The target was a halobacterial output domain-containing protein from Haloarculaceae.

Target sequence: MDPLVEQRVGRDRSLSTAVVELVASVSNTRIETLPPLYDAVDPDLLDGAFARSGTGLIAFPYNGHIVSVSGDRTVAVYEG

Starting minibinder sequence: NEEEEYEEVYSEKTARAMQKIREEFRKRYGENSDDSFLVMVRKRRKKSGGEKLYYNVFNSKGEEEAVFDDRDDALDFLVEKYGNQ

In silico complex, binder last:
Amino acid sequence: MDPLVEQRVGRDRSLSTAVVELVASVSNTRIETLPPLYDAVDPDLLDGAFARSGTGLIAFPYNGHIVSVSGDRTVAVYEG
Amino acid sequence: NEEEEYEEVYSEKTARAMQKIREEFRKRYGENSDDSFLVMVRKRRKKSGGEKLYYNVFNSKGEEEAVFDDRDDALDFLVEKYGNQ
Repeated sequence: MDPLVEQRVGRDRSLSTAVVELVASVSNTRIETLPPLYDAVDPDLLDGAFARSGTGLIAFPYNGHIVSVSGDRTVAVYEG
Repeated sequence: NEEEEYEEVYSEKTARAMQKIREEFRKRYGENSDDSFLVMVRKRRKKSGGEKLYYNVFNSKGEEEAVFDDRDDALDFLVEKYGNQ
């Protein structure tokens, strides 16, 4: 299954910001109309899950899409 | 006339997409990595107005390892099982 968008996020950028921006883009809406990201995924899970290992994936539904975040800082948005 | 857990909030389309992500995870990480995990986070809505996240952890072979309704329990599990890799 191919994502609608996929982006590697540099270490100088927030993963949370990248997720919200990508989802707003594929949803054809403004960031302010999205639900808070915290309601869909705990940011501490994103920080803590990859602390000892860089090989894994977190996937969650968000605003009618599915988002995946990998330990290599790739964010993908799928039609959900 | 009551609102309970929200498994039905996710359409068949969403459920199918989550299944496909699980399959792609297995293909990408399942060959030679025993330290890869997939966490699928799902939201449920309580009738009382609260929302709660559930955490399904899968191993690199795509098999379910555990399910948690608490973020800290999920993190503890990941650290214990995958934290030395």

Every structure and every effect on binding reported here was computed, and none was measured experimentally.

## Round 1

The binder mutations Lys13→His/Phe37→Asn/Tyr55→His were predicted to impair binding severely. In the first strand, Asn37 kept the backbone hydrogen bond to target Leu57 but lost the phenyl ring's packing against Ala49, Phe50 and Gly56. His55, in the second strand, no longer reached target Leu45, and His13, in the first helix, gave up a salt bridge to target Glu79. Lost hydrophobic burial probably contributed, and the starting design remained the current lead.

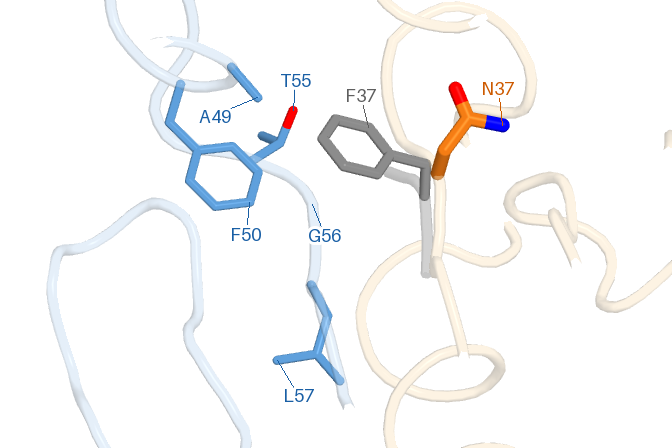
Phe37→Asn, with the old side chain in gray, the new one in orange, and target Ala49, Phe50, Gly56 and Leu57 among the residues in blue. Each close-up shows one of several predicted models, with close polar atoms joined by dashes; the text goes by what most predictions agree on, which may be fewer bonds.

## Round 2

Tyr10→Phe/Ala17→Pro/Met18→Leu gave a much poorer predicted binder and was discarded. Loop residue 10 and first-helix residue 18 both lost contact with target Pro61, while residue 17 moved from target Met1 to Ile66. Proline cannot donate a backbone hydrogen bond, so it may also have distorted the helix.

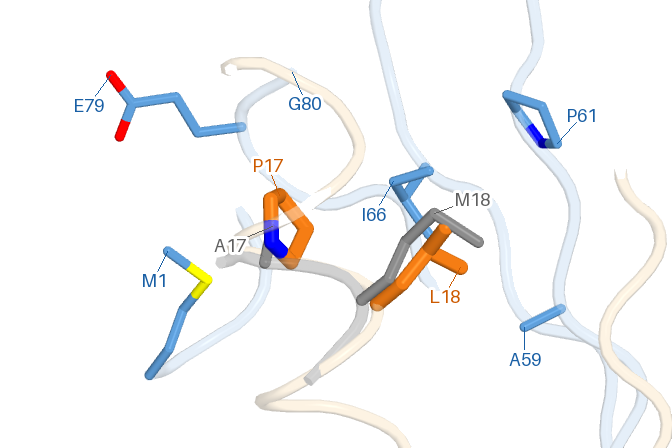
Ala17→Pro/Met18→Leu near target Met1, Pro61 and Ile66.

## Round 3

Predicted binding was essentially unchanged by Ala17→Lys/Lys20→Arg/Val39→Ile, and the current lead stood. The long Lys17 side chain hydrogen-bonded to the backbone of target Glu79, Arg20 stayed against target Met1, and the first strand's Ile39 added packing with target Leu45. These gains may have been offset as binder Lys13 lost its salt bridge to Glu79.

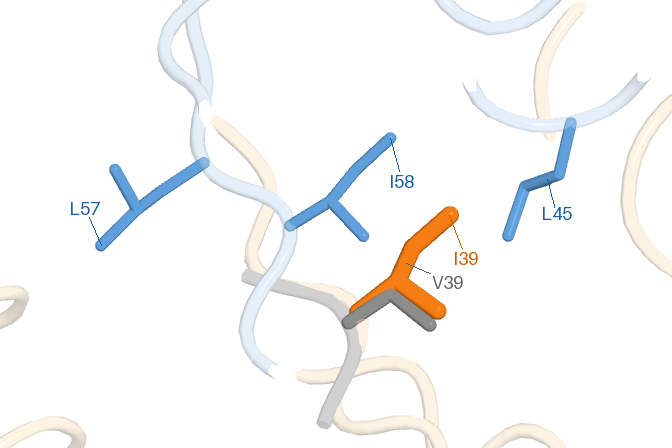
Val39→Ile with target Leu45, Leu57 and Ile58.

## Round 4

The first-strand mutations Leu38→Ile/Met40→Ile/Lys43→Leu were expected to hurt greatly and were dropped. Leu38 had rested against target Leu57, whereas Met40 and Lys43 had only grazed target Ala59 and Asp39, respectively. The variant could not be placed reliably on the target, so no new contacts were available to explain the decline.

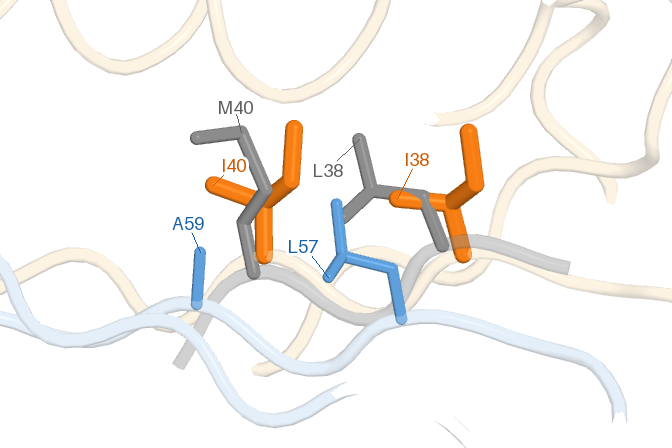
Leu38→Ile/Met40→Ile with target Leu57 and Ala59.

## Round 5

Lys13→Tyr/Lys20→Arg/Phe25→Ile, all in the first helix, was predicted to diminish binding sharply and was not kept. Tyr13 exchanged the salt bridge with target Glu79 for a hydrogen bond to the Phe60 backbone and packing around Pro61. Arg20 added target Tyr78 and Ile25 still met target Leu57, but binder Ile21 left target Met1. The helix may have settled differently, although the contacts did not clearly account for so large a loss.

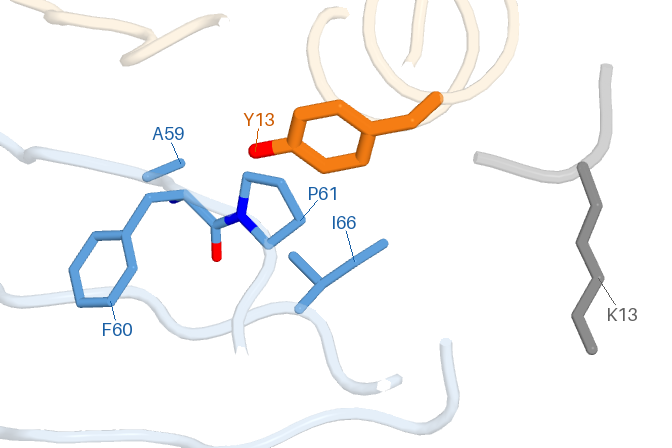
Lys13→Tyr near target Phe60, Pro61 and Ile66, with the old binder superimposed on the new pose.

## Round 6

Glu12→Pro/Val79→Tyr/Tyr82→Phe produced a better predicted binder, which became the current lead. In the second helix, Val79 had made no stable contact, but the longer tyrosine lay against target Gly48, Ala51 and Arg52 and hydrogen-bonded to the Gly48 backbone. Glycine leaves its backbone accessible, which suits a flat ring bearing a hydroxyl. Pro12 stayed off the interface and Phe82 only brushed target Ser53, making Tyr79 the likeliest contributor, though it was not tested alone.

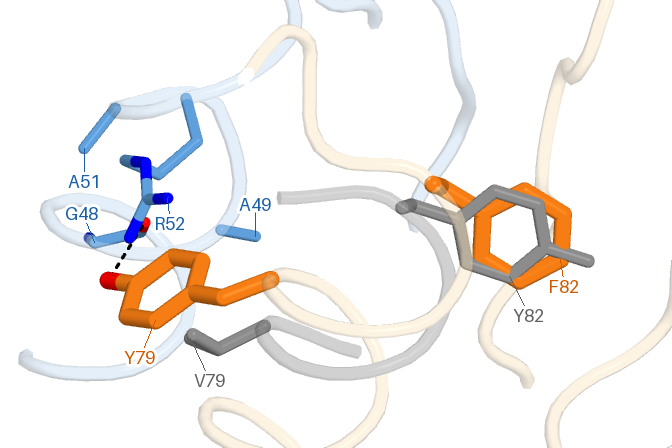
Val79→Tyr/Tyr82→Phe with target Gly48, Ala49, Ala51 and Arg52.

## Round 7

Arg28→Lys/Asn32→Ser/Glu65→Val made no appreciable difference to predicted binding. These positions, in the first helix, a loop and the third strand, had no persistent target contact before or after mutation. Binder Ser36 gained a hydrogen bond to the backbone of target Gly56 without evident benefit, and the current lead was retained.

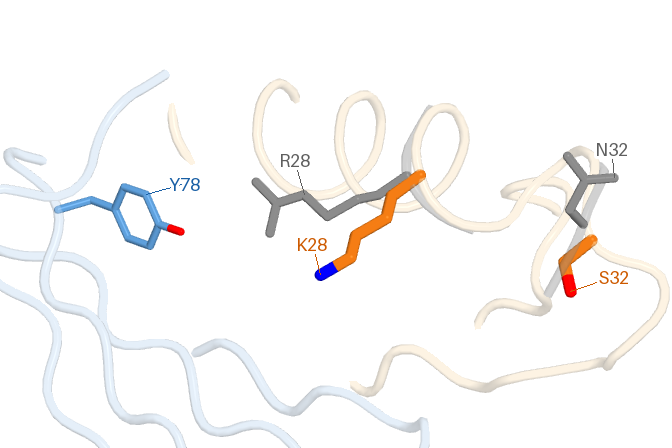
Arg28→Lys/Asn32→Ser with target Tyr78.

## Round 8

With Tyr10→Glu/Leu53→Phe/Gly83→Ala, the design was a poorer predicted binder and was set aside. Leu53, in the second strand, had fitted against target Ala40 and Val41, whereas phenylalanine merely skimmed Asp39, suggesting that the rigid ring suited this patch badly. Glu10 lost target Pro61. In the terminal loop, Ala83 gained packing with target Arg52, but neighbouring Asn84 lost its backbone hydrogen bond to that residue.

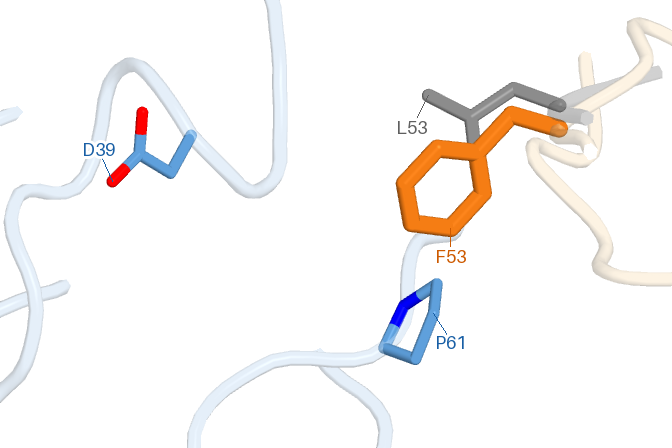
Leu53→Phe with target Asp39 and Pro61, the old binder overlaid on the new pose.

## Round 9

Asp35→Asn/Gly62→Ala/Leu78→Ile was predicted to improve binding and was carried forward as the current lead. Loop residue 35, previously in marginal contact with target Thr55, now formed a backbone hydrogen bond with target Ser53, and binder Met18 gained target Ala59. Ala62 made no stable contact, and second-helix residue 78 largely withdrew from target Ala49. Removing a negative charge may have helped the loop settle against this acidic target, but the mutations were not separated.

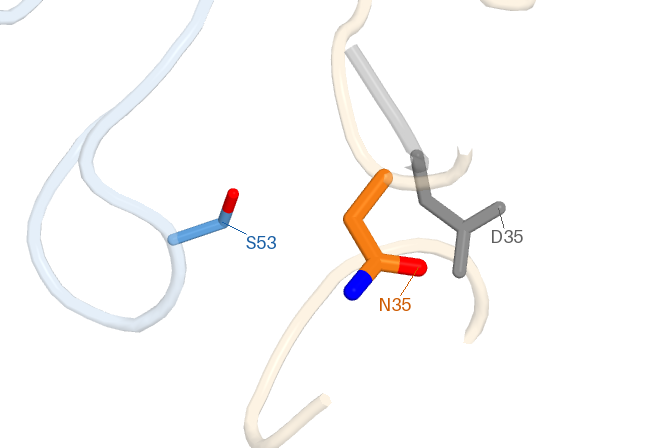
Asp35→Asn beside target Ser53.

## Round 10

A far poorer predicted binder resulted from Leu38→Ala/Val41→Tyr/Ile78→Val, which was rejected. In the binder's first strand, Ala38 still touched target Leu57, and Tyr41 kept its backbone bond to target Ala59 while adding Phe60. Val78 met target Leu45. However, the binder shifted, separating its Thr14 and Met18 from target Pro61. Accommodating a bulky tyrosine on the paired strand may have forced this movement.

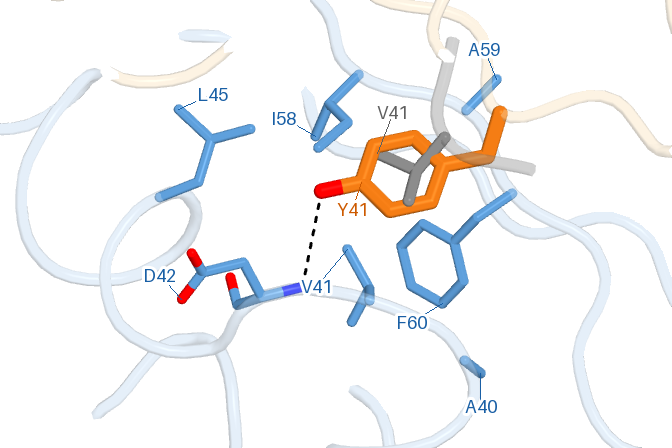
Binder Val41→Tyr among target Val41, Ile58, Ala59 and Phe60.

## Round 11

Arg44→Lys/Arg71→Ala/Asp73→Glu was expected neither to help nor to hurt, leaving the current lead in place. Ala71, in the second helix, kept packing with target Asp42 and Leu45 but lost arginine's salt bridges to Asp42 and Asp44. Binder positions 44 and 73 stayed off the interface. The salt bridges thus appeared dispensable, as solvent-exposed ion pairs often are, although new strand contacts with target Ile58 and Phe60 may have compensated.

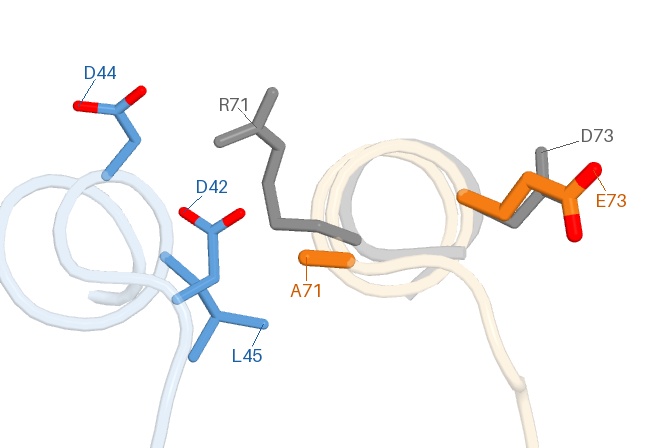
Arg71→Ala/Asp73→Glu with target Asp42, Asp44 and Leu45.

## Round 12

Phe25→Trp/Leu53→Asn/Phe82→Leu was predicted to impair binding greatly and was abandoned. Asparagine resembles leucine in size but is polar, and at position 53 it failed to preserve the packing against target Ala40 and Val41. Trp25 still met target Leu57, yet its bulk may have displaced the first helix, where Thr14, Met18 and Ile21 lost target Pro61, Ala59 and Met1, respectively. Residue 82 remained peripheral.

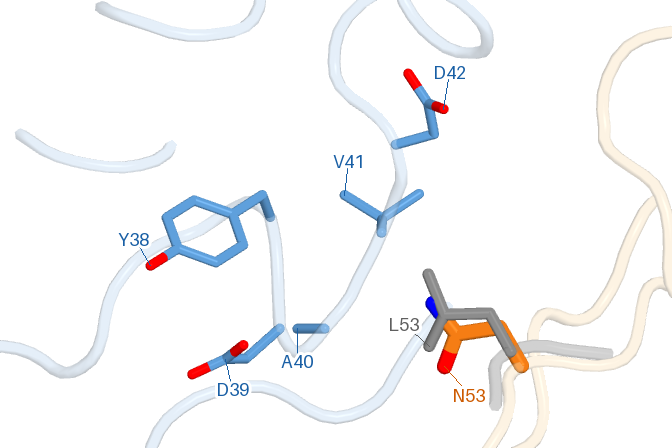
Leu53→Asn beside the target segment from Tyr38 to Asp42.

## Round 13

Tyr10→Met/Ala17→Val/Tyr79→Ala was expected to hurt, so the current lead was kept. Ala79 retained contact with target Arg52 but lost the hydrogen bond to Gly48 and the packing on Gly48 and Ala51, consistent with a useful role for tyrosine. Met10 lost target Pro61. Val17 moved from target Gly80 to the hydrophobic Met1, Ile66 and Tyr78, apparently without making up the difference.

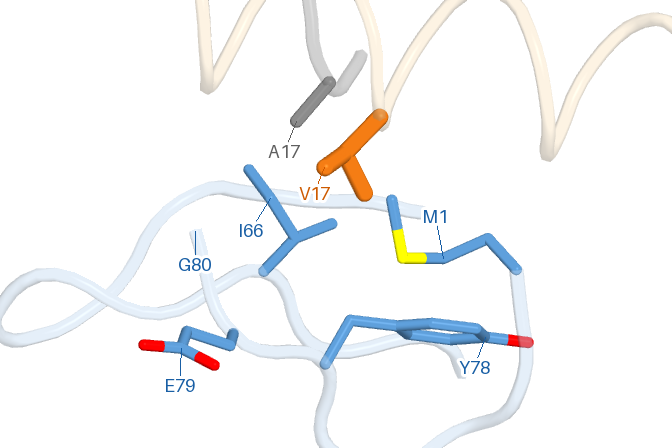
Ala17→Val with target Met1, Ile66, Tyr78 and Gly80.

## Round 14

Tyr29→Leu/Leu75→Pro/Asn84→Ser was predicted to diminish binding severely and was not adopted. Leu75 had covered Leu45, Gly48 and Ala49 on a target helix, while proline reached only Leu45. It probably also disturbed the binder's second helix, since Tyr79 lost its hydrogen bond to target Gly48. Ser84 lacked the backbone bond to target Arg52, and first-helix residue 29 stayed marginal.

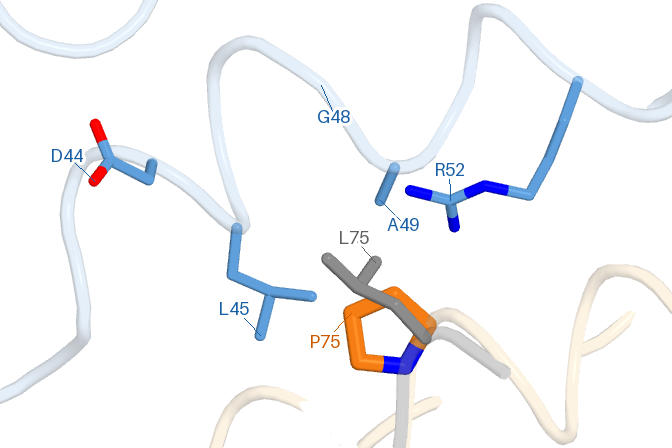
Leu75→Pro facing target Leu45, Gly48 and Ala49.

## Round 15

Lys13→Glu/Ala17→Lys/Asn84→Arg gave a comparable predicted binder that did not replace the current lead. Lys17 spread from target Gly80 onto Met1, Ile66 and Glu79, hydrogen-bonding to the target's C-terminal backbone. As in round 3, its extra contacts brought no net gain. Residue 13 had little contact to lose, and Arg84 preserved the bond to target Arg52, which uses only backbone atoms.

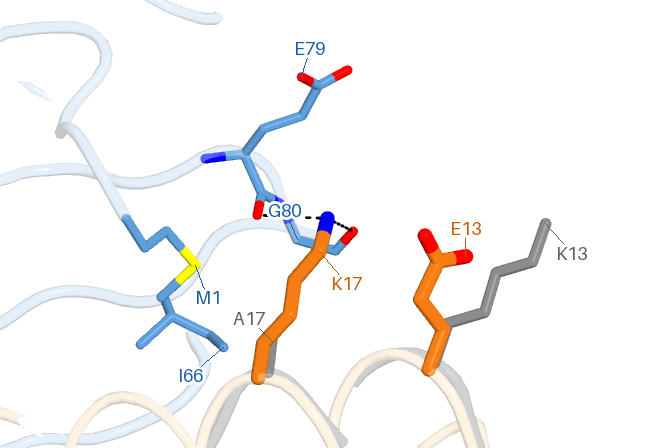
Lys13→Glu/Ala17→Lys with target Met1, Ile66, Glu79 and Gly80.

## Round 16

Lys43→Gln/Leu53→Ala/Arg71→Lys was predicted to impair binding and was discarded. Ala53 seemed too short to reach target Ala40 and Val41, and first-strand residue 43 lost its hydrogen bond to the backbone of target Asp39. The first helix also lost packing against target Pro61. Lys71 kept the salt bridges to target Asp42 and Asp44 while leaving Leu45; given the earlier tolerance of alanine there, it was a less likely cause.

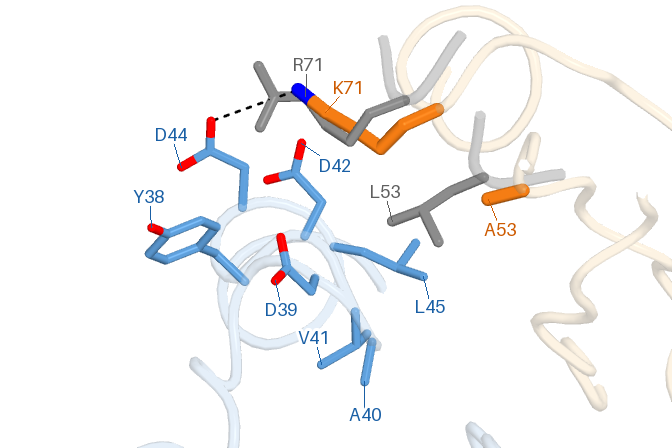
Leu53→Ala/Arg71→Lys with target Ala40, Val41, Asp42 and Asp44.

## Round 17

The Phe25→Ala/Arg71→Tyr/Phe82→Arg variant was a much poorer predicted binder and went no further. Truncating Phe25 removed most of its contact with target Leu57, plausibly exposing hydrophobic surface. Tyr71 replaced the salt bridges with a hydrogen bond to target Asp44. Arg82 brought a like charge near target Arg52 with little contact, and binder Asn84 lost its backbone bond to that residue.

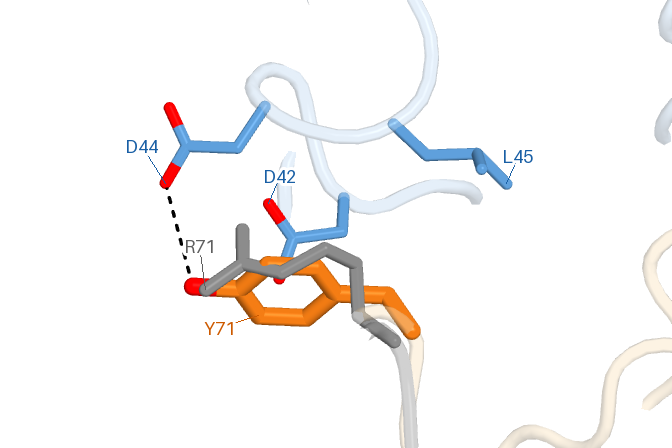
Arg71→Tyr with target Asp42, Asp44 and Leu45.

## Round 18

Glu24→Leu/Asn35→Leu/Ser36→Thr left predicted binding about level, and the current lead stood. Leu35 maintained the backbone hydrogen bond with target Ser53, suggesting that the asparagine amide was not required. Thr36, which shares serine's hydroxyl, still hydrogen-bonded to target Thr55. In the first helix, Leu24 packed more closely against target Met1, while Met18 lost target Ala59.

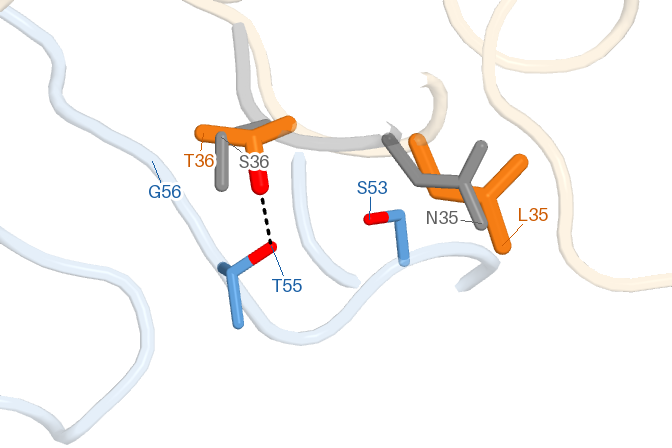
Asn35→Leu/Ser36→Thr beside target Ser53, Thr55 and Gly56.

## Round 19

Phe37→Ala/Arg71→Lys/Leu75→Trp was expected to hurt badly and was rejected. As in round 1, residue 37 kept its backbone pairing with target Leu57 but lost Ala49 and Phe50. Lys71 bridged only to target Asp42. Trp75 retained target Leu45 and Ala49 but left Gly48, and its bulk may explain why binder Tyr79 and Asn84 lost their hydrogen bonds to the target.

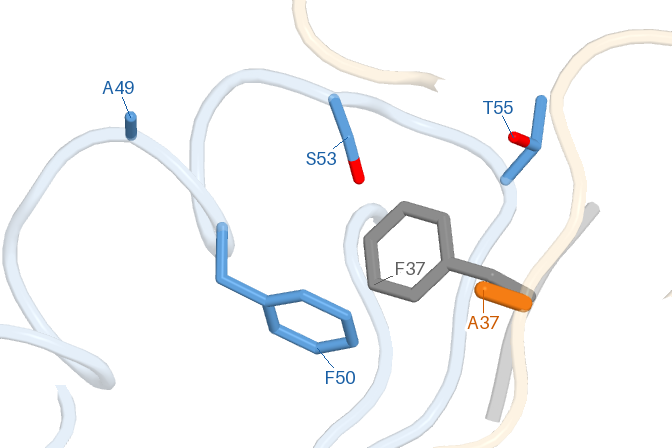
Phe37→Ala with target Ala49, Phe50, Ser53 and Thr55.

## The final design

The best design overall was the one from round 9. It was a better predicted binder than the start, had a confidently modelled interface, and carried Glu12→Pro/Asp35→Asn/Gly62→Ala/Leu78→Ile/Val79→Tyr/Tyr82→Phe.

Final sequence: NEEEEYEEVYSPKTARAMQKIREEFRKRYGENSDNSFLVMVRKRRKKSGGEKLYYNVFNSKAEEEAVFDDRDDALDFIYEKFGNQ

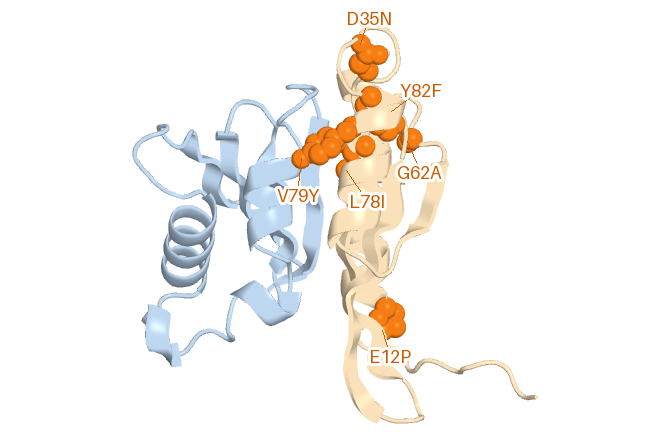
The final complex, with the target in pale blue, the binder in pale orange and side chains that differ from the start as orange spheres.

## What the predictions favored

The predictions favored a binder strand paired through the backbones of residues 37, 39 and 41 with target Leu57 and Ala59, surrounded by closely fitted hydrophobic side chains. Because mutations came in groups, individual preferences remained inferences. Aromatic rings suited binder position 37 against target Ala49 and Phe50, and position 25 against Leu57, with phenylalanine preferred at both. Leucine suited position 53 against target Ala40 and Val41, and position 75 against Leu45, Gly48 and Ala49. Binder Tyr10, Thr14 and Met18 covered target Pro61, and Tyr55 covered target Leu45.

At the edge of the interface, the models favored tyrosine at binder position 79, reaching the backbone of target Gly48, and an uncharged residue at 35. Extra contacts from Lys17 and the salt bridges from Arg71 appeared to matter little. The predictions argued against proline within the contacting helices at 17 or 75, small or polar replacements at 37 and 53, truncation at 25 or 79, and bulkier rings at 25, 41, 53 or 75.